Side-chain swaps in a nanobody designed against an AraC-type domain

The target is an AraC-type arabinose-binding/dimerisation domain-containing protein from Enterobacterales.

Target sequence: MTTTLSFSFQHRPLVPFAHDYAHGDQEDWHQHDCAQLLHILSGVVRVATPVGYWVVPPGRGVWLPAGTPHALRMTGNVAARTLFIDPLARADLPAGCQIVQITPLLRELIVSSRRWRNAMPPPAATKEFMN

Starting nanobody, numbered sequentially along the chain: QVQLVESGGGLVQAGGSLRLSCAASGRTSGISEMGWFRQAPGKEREFVAVVDLIEGYTDYAHSVKGRFTISRDNAKNTVYLQMNSLKPEDTAVYYCAVLRPYGGELEVHYWGQGTQVTVSS

Predicted starting complex, target first:
Amino acid sequence: MTTTLSFSFQHRPLVPFAHDYAHGDQEDWHQHDCAQLLHILSGVVRVATPVGYWVVPPGRGVWLPAGTPHALRMTGNVAARTLFIDPLARADLPAGCQIVQITPLLRELIVSSRRWRNAMPPPAATKEFMN
Amino acid sequence: QVQLVESGGGLVQAGGSLRLSCAASGRTSGISEMGWFRQAPGKEREFVAVVDLIEGYTDYAHSVKGRFTISRDNAKNTVYLQMNSLKPEDTAVYYCAVLRPYGGELEVHYWGQGTQVTVSS
Repeated sequence: MTTTLSFSFQHRPLVPFAHDYAHGDQEDWHQHDCAQLLHILSGVVRVATPVGYWVVPPGRGVWLPAGTPHALRMTGNVAARTLFIDPLARADLPAGCQIVQITPLLRELIVSSRRWRNAMPPPAATKEFMN
Repeated sequence: QVQLVESGGGLVQAGGSLRLSCAASGRTSGISEMGWFRQAPGKEREFVAVVDLIEGYTDYAHSVKGRFTISRDNAKNTVYLQMNSLKPEDTAVYYCAVLRPYGGELEVHYWGQGTQVTVSS
């Protein structure tokens, strides 16, 4: 299986991605072993899970615990910035899906984290996010 | 559906340069990452380079870092691979790819048909 570019969580608690969606774009039901913080810069994302449904506006995020099945639907053009988080990085990560507030500092860490995707993140940035 | 068309392959002597192009067409909204893979005879297809079309960040396989440069022209939905200081071991079919995030990985969503690069000694 050489058709993927894997970002290992070994020595890396965070793996960032950016994705821009057009109005009406969808991601079908899927799940993965990492937790996900989906942060919305513009547009609105509707997130469905087996236990709930969330509407995520700009400036907010949704926390999806590891293994949570979910589907996405985009309203308006959506700029999404996602962190995939190793669930073993902390024992006290939230167990349930929830809307989260994205502080200005966290927003800058999420947006700037793309510079470290294939390398160890700077210790200060990792410490700030993990705290 | 996305179609990928590579161009720019060919025969070149060691130490030479080539520039590959890959144009994406069709439903290109939502494309966030594009890259190049290569497959030498008898070997598995391997990663070469990737570029983030949103913010322009790049990554490279260790074997090509410093010699190859990936770049993009978003207005044309095109990515380029500038290959300098070519070596015989760079001989391969080079494939353009569209990648999508899947958990902590980028998974290839669409492949091009490939373009042959042959580096003679």

All structures and all effects of sequence changes are inferred from computational predictions, not measured.

Trial 1 makes the swap Gly104→Ser in CDR3 of the starting binder, the first template. The glycine shares a backbone hydrogen bond with target Phe7. Carrying Ser104, the binder is predicted to interact far more weakly than the template. No reliable bound arrangement emerges, though a hydroxyl may be ill suited to these largely nonpolar surroundings.

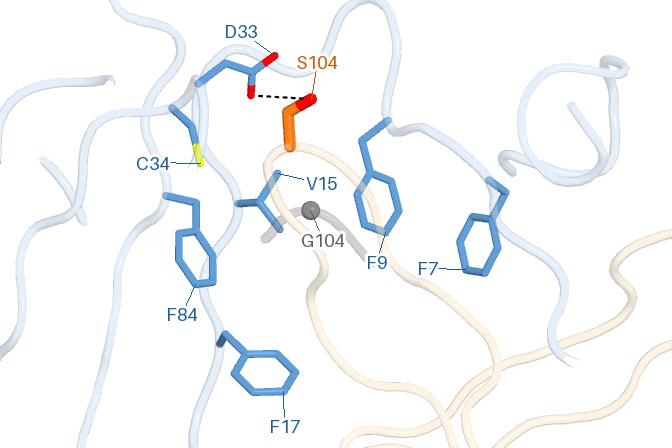
Gly104→Ser near target Phe7, Phe17, Cys34 and Phe84, with the old side chain gray, the new one orange and target residues blue. In every panel, a dashed line is a polar contact in that particular model; the discussion ignores those that don't recur across predictions.

Trial 2 tests Asp59→Asn in CDR2, where the aspartate only grazes target Asn118. The variant behaves as an improved binder in the prediction and becomes the template. Asn59 rests against target Pro123, probably because a neutral amide is easier to bury than a carboxylate.

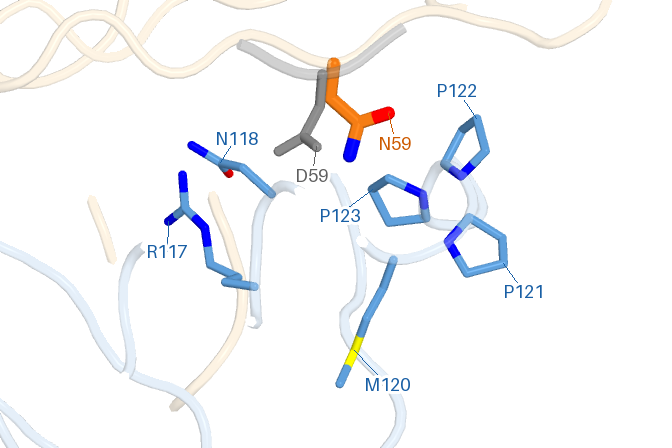
Asp59→Asn with target Arg117, Asn118 and Pro123.

Trial 3 tests Gly104→Leu. In this template the glycine lies loosely beside target Phe7, Phe9, Val15, Phe17, Cys34 and Phe84. From what the model says, the swap likely diminishes binding, and it is dropped. Leucine reaches target Val15, Cys34, Phe84, Ile85 and Asp86, but binder Tyr102 loses a hydrogen bond to the target Gln31 backbone and binder Trp111 leaves target Thr3. The long side chain may fit only by displacing its neighbours.

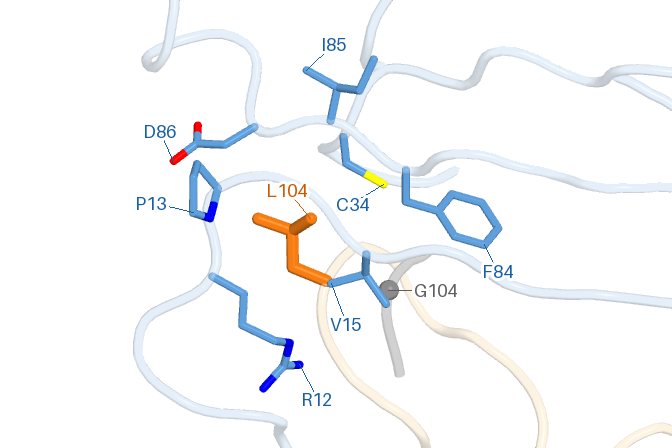
Gly104→Leu with target Val15, Cys34, Phe84, Ile85 and Asp86.

Trial 4 reverses a CDR3 charge with Glu105→Lys. The glutamate hydrogen-bonds to target Ser6 and lies near the like-charged target Glu128. The swap is predicted to enhance affinity and joins the template. Lysine stays against Ser6 and forms a salt bridge with Glu128, apparently turning repulsion into attraction.

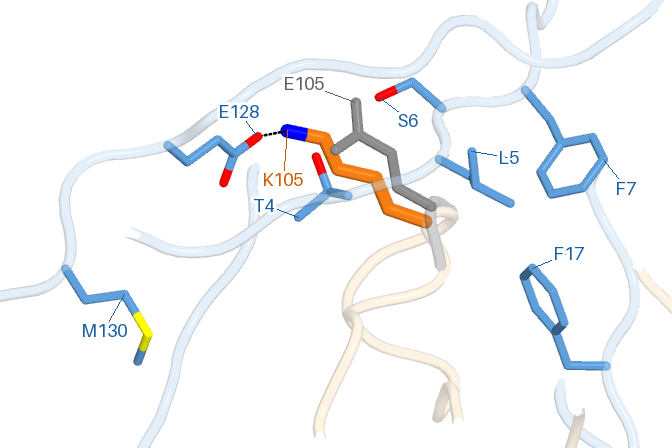
Glu105→Lys with target Thr4, Ser6 and Glu128.

Trial 5 combines Ile54→Ala in CDR2 with Gly104→Pro. The isoleucine covers target Ala18, His19 and Asp20, while the glycine makes only glancing contacts. Next to the template, the variant is predicted to bind better, and both swaps are kept. Ala54 retains Ala18, and binder Glu55 settles against target Ala18 and Arg81. Pro104 meets target Cys34 and Phe84, with a backbone hydrogen bond to target Phe7. Less crowding at 54 and a compact nonpolar ring at 104 could each help, but this trial cannot separate them.

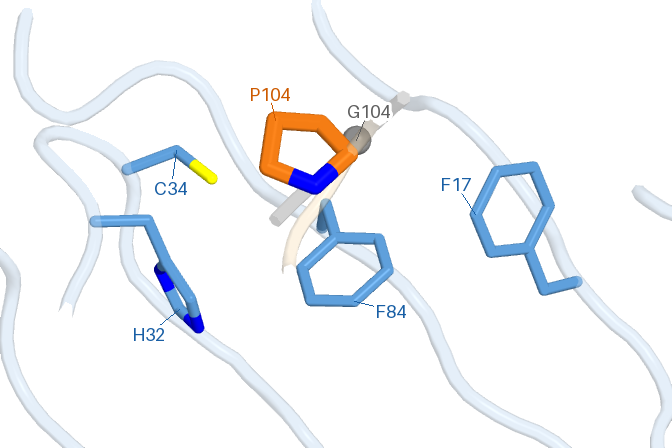
Gly104→Pro with target Phe17, His32, Cys34 and Phe84.

Trial 6 pairs Asn59→Ala with Pro104→Asp. The asparagine now touches target Phe7 and hydrogen-bonds to the side chain and backbone of target Arg117; the proline adjoins target Phe7, Cys34 and Phe84. With both swaps, the computed interaction is much weaker than the template's, and neither is retained. The binder shifts, Ala59 has no lasting partner, and Asp104 hydrogen-bonds to target Phe9 and His11 instead. Binder Phe37, Phe47 and Val50 lose their hold on target Thr3 and Leu5. Either the missing amide or a charge at a nonpolar site could be responsible.

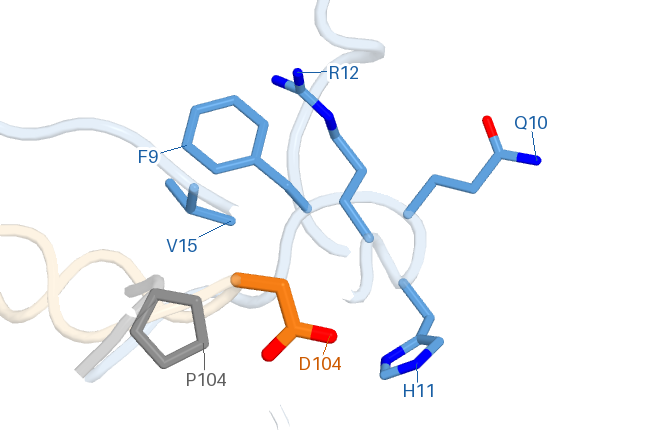
Pro104→Asp with target Phe9 and His11, the old binder superimposed on the new pose.

Trial 7 tests Ser32→Asp in CDR1, where the serine leans on target His19. The variant is modelled as a severely compromised binder and is set aside. It has no dependable placement on the target; repulsion from nearby target Asp20 is one possible cause.

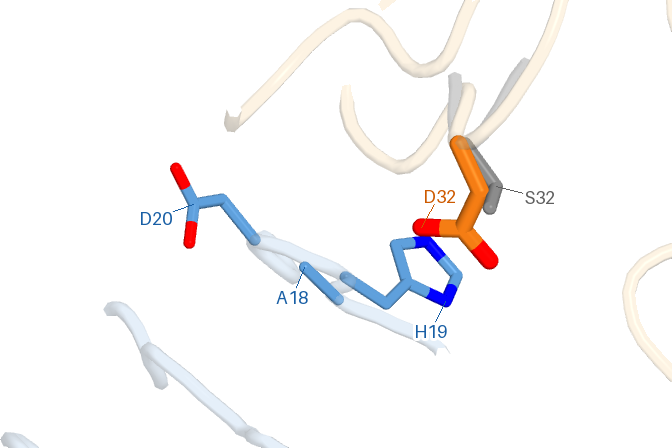
Ser32→Asp with target Ala18, His19 and Asp20, the variant superimposed on the template's pose.

Trial 8 joins Gly30→Lys in CDR1 to Leu106→Thr in CDR3. The glycine backbone hydrogen-bonds to target His19. The leucine pairs its backbone with target Leu5 and lies against target Phe7 and Phe17. According to the model, the pair likely diminishes binding sharply, so the template stands. The binder moves, with Lys30 bonding to the backbone of target Gln26 and Thr106 pairing with Phe7 in place of Leu5. The grip of binder Phe37, Phe47 and Val50 on target Thr3 and Leu5 again disappears. Losing a hydrophobic anchor may let the strand pairing slip, although Lys30 could also contribute.

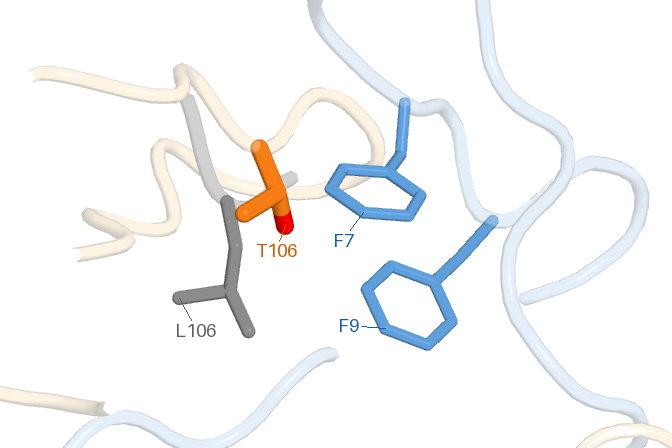
Leu106→Thr with target Phe7 and Phe9, the old binder superimposed on the new pose.

Trial 9 tests Ala54→Val, where the alanine touches target Ala18. The prediction classes the swap as affinity-reducing, and alanine stays. Valine extends to target His19 and Asp20, but binder Glu55 loses its close fit against target Arg81, and binder Tyr102 and Glu107 lose contacts too. The extra bulk seems to cost more elsewhere than it gains locally.

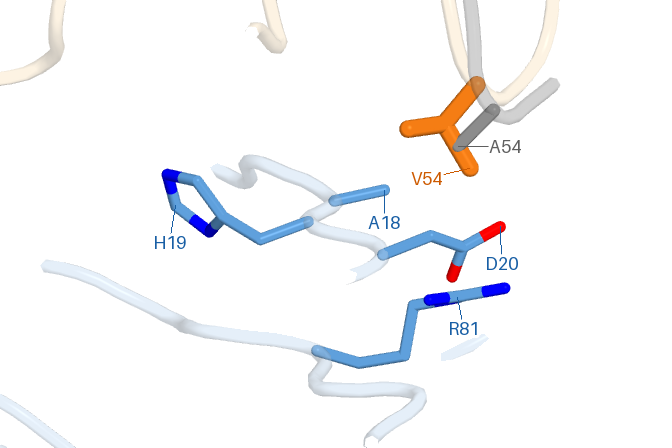
Ala54→Val with target Ala18, His19, Asp20 and Arg81.

Trial 10 makes two CDR3 swaps, Leu99→Phe and Lys105→Met. The leucine contacts target Leu5; the lysine runs along target Thr4 and Ser6 and pairs with target Glu128. Compared with the template, the variant is expected to bind far worse and is discarded. The model cannot place it with confidence. Methionine cannot make the salt bridge and phenylalanine may crowd Leu5, but their shares of the loss are unknown.

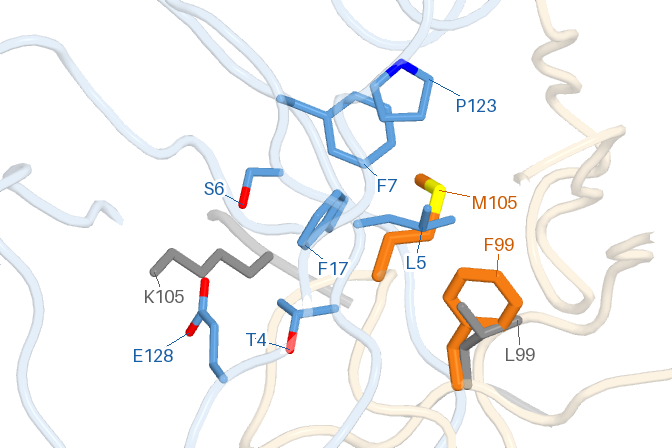
Leu99→Phe and Lys105→Met with target Leu5, Ser6 and Glu128, the variant superimposed on the template's pose.

Trial 11 tests Ser32→Asn, again replacing the serine beside target His19. Carrying Asn32, the binder forms a stronger predicted interaction and becomes the template. Asparagine keeps His19 and adds a hydrogen bond to the target Asp20 backbone. Binder Glu33 now hydrogen-bonds to His19, although binder Pro104 loses its backbone bond to target Phe7. Unlike the similarly shaped aspartate, the amide can donate hydrogen bonds and carries no charge, which plausibly explains the difference.

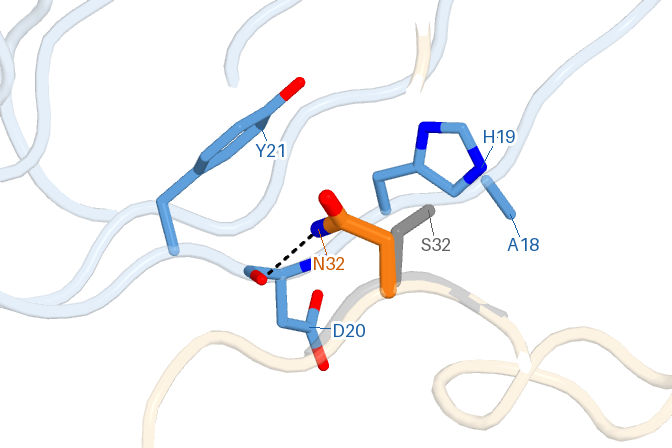
Ser32→Asn with target His19, Asp20 and Tyr21.

Trial 12 tests Leu106→Tyr at the residue that pairs with the target Leu5 backbone and contacts target Phe7 and Phe17. The variant behaves computationally as a much poorer binder, and leucine is retained. No credible complex is found, perhaps because the site cannot accommodate a large ring with a polar tip.

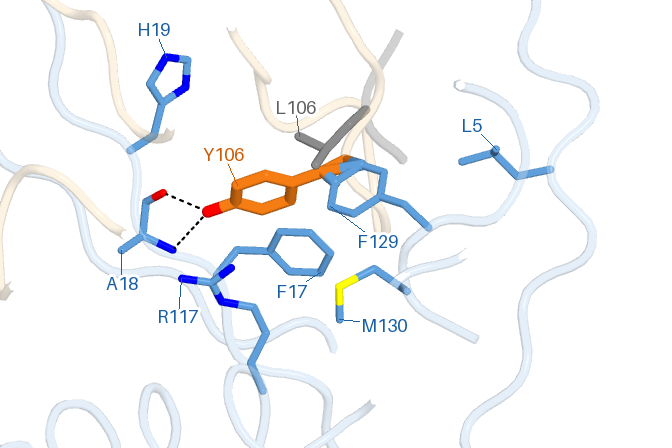
Leu106→Tyr with target Leu5, Phe17 and Arg117.

Trial 13 tests Asn59→Tyr. The asparagine sits among target Phe7, Arg117 and Pro123 and hydrogen-bonds to Arg117. The model indicates that the swap likely reduces binding greatly, and it is not adopted. Tyrosine touches the same residues without the hydrogen bonds, while binder Glu33 and Ala54 lose target His19. This position appears to need the small amide's bonding more than added surface.

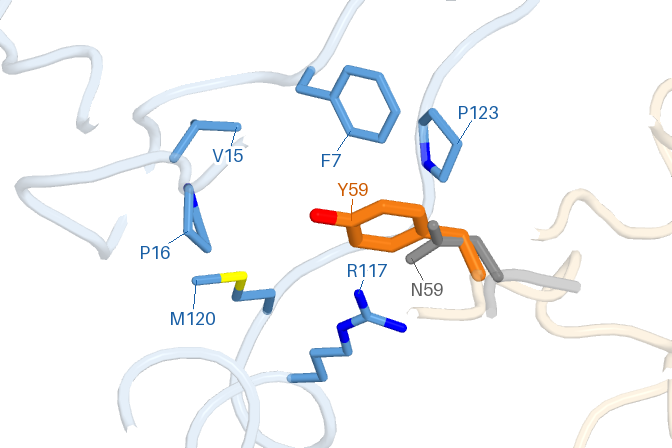
Asn59→Tyr with target Phe7, Arg117 and Pro123.

Trial 14 restores the starting residue with Ala54→Ile; the alanine now touches target Ala18 and His19. The swap is computed to be affinity-reducing and is left out. Isoleucine contacts target Ala18 and Asp20, but binder Glu33 loses His19 and binder Glu55 loses Ala18. As with valine, branching seems to disturb neighbouring contacts, suggesting that alanine contributed to the gain in trial 5.

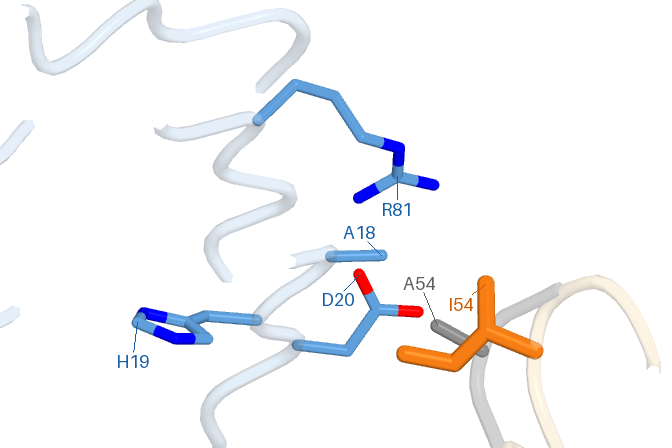
Ala54→Ile with target Ala18, His19, Asp20 and Arg81.

Trial 15 tests Ala54→Arg at the same spot beside target Ala18 and His19. Relative to the template, the variant is predicted to bind much worse, so alanine remains. Its position on the target is unresolved. A long cation probably suits neither the limited space nor nearby target Arg81.

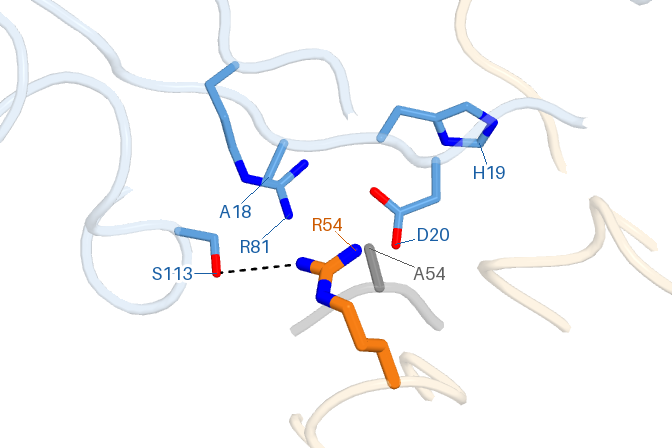
Ala54→Arg with target Ala18, His19, Asp20 and Arg81.

Trial 16 tests Pro101→Gly in CDR3, where the ring lies against target Phe17 and His19. With Gly101, the modelled interaction is weaker than the template's, and proline is kept. Glycine makes no persistent contact. Binder Asn32 trades its bond to the target Asp20 backbone for one to His19, and binder Glu33 loses His19. The proline likely supplies both nonpolar surface and loop rigidity.

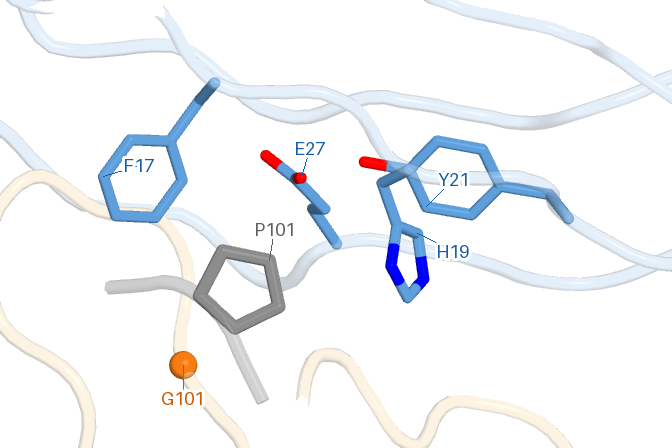
Pro101→Gly with target Phe17, His19, Tyr21 and Glu27.

Trial 17 tests Tyr57→Ile in CDR2, where the tyrosine lies across target Arg114, Arg115, Arg117 and Asn118. The variant is predicted to be about equivalent to the template, which is left unchanged. Isoleucine only skims this helix, while binder Pro101 gains contact with target Tyr21. The contacts do not clearly explain why losing the ring costs so little.

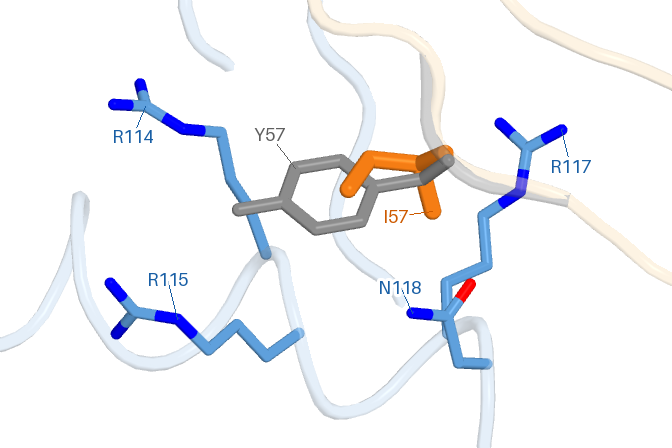
Tyr57→Ile with target Arg114, Arg115, Arg117 and Asn118.

The best design is the template from trial 11, carrying Ser32→Asn, Ile54→Ala, Asp59→Asn, Gly104→Pro and Glu105→Lys. It is predicted to bind far better than the starting nanobody, with a confidently modelled interface.

Final sequence: QVQLVESGGGLVQAGGSLRLSCAASGRTSGINEMGWFRQAPGKEREFVAVVDLAEGYTNYAHSVKGRFTISRDNAKNTVYLQMNSLKPEDTAVYYCAVLRPYGPKLEVHYWGQGTQVTVSS

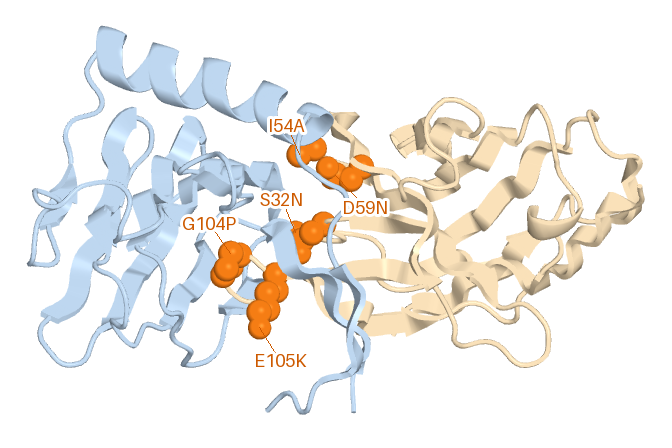
The whole final complex, with the target pale blue, the binder pale orange and side chains that differ from the start as orange spheres.

The predictions favor a binder that lies along the target's N-terminal strand, with Leu106 and Val108 pairing with the backbone of target Leu5 and Thr3. Binder Phe37, Phe47, Val50, Leu99 and Trp111 cover those two target residues. Medium or compact nonpolar side chains suit the neighbouring patch: Leu106 against target Phe7 and Phe17, Pro101 against target Phe17 and His19, and Pro104, introduced only alongside another swap, against target Cys34 and Phe84.

Around this core, the predictions favor neutral amides at binder 32 and 59 for hydrogen bonds to target Asp20 and Arg117, a small residue at 54, and lysine at 105 facing target Glu128. Binder Glu33 and Glu55, never varied, complement target Arg117, Arg81 and Arg114, while position 57 tolerates isoleucine as well as tyrosine. The predictions disfavor acids at 32, 59 and 105, bulk at 54, tyrosine at 59 or 106, glycine at 101, and serine or leucine at 104.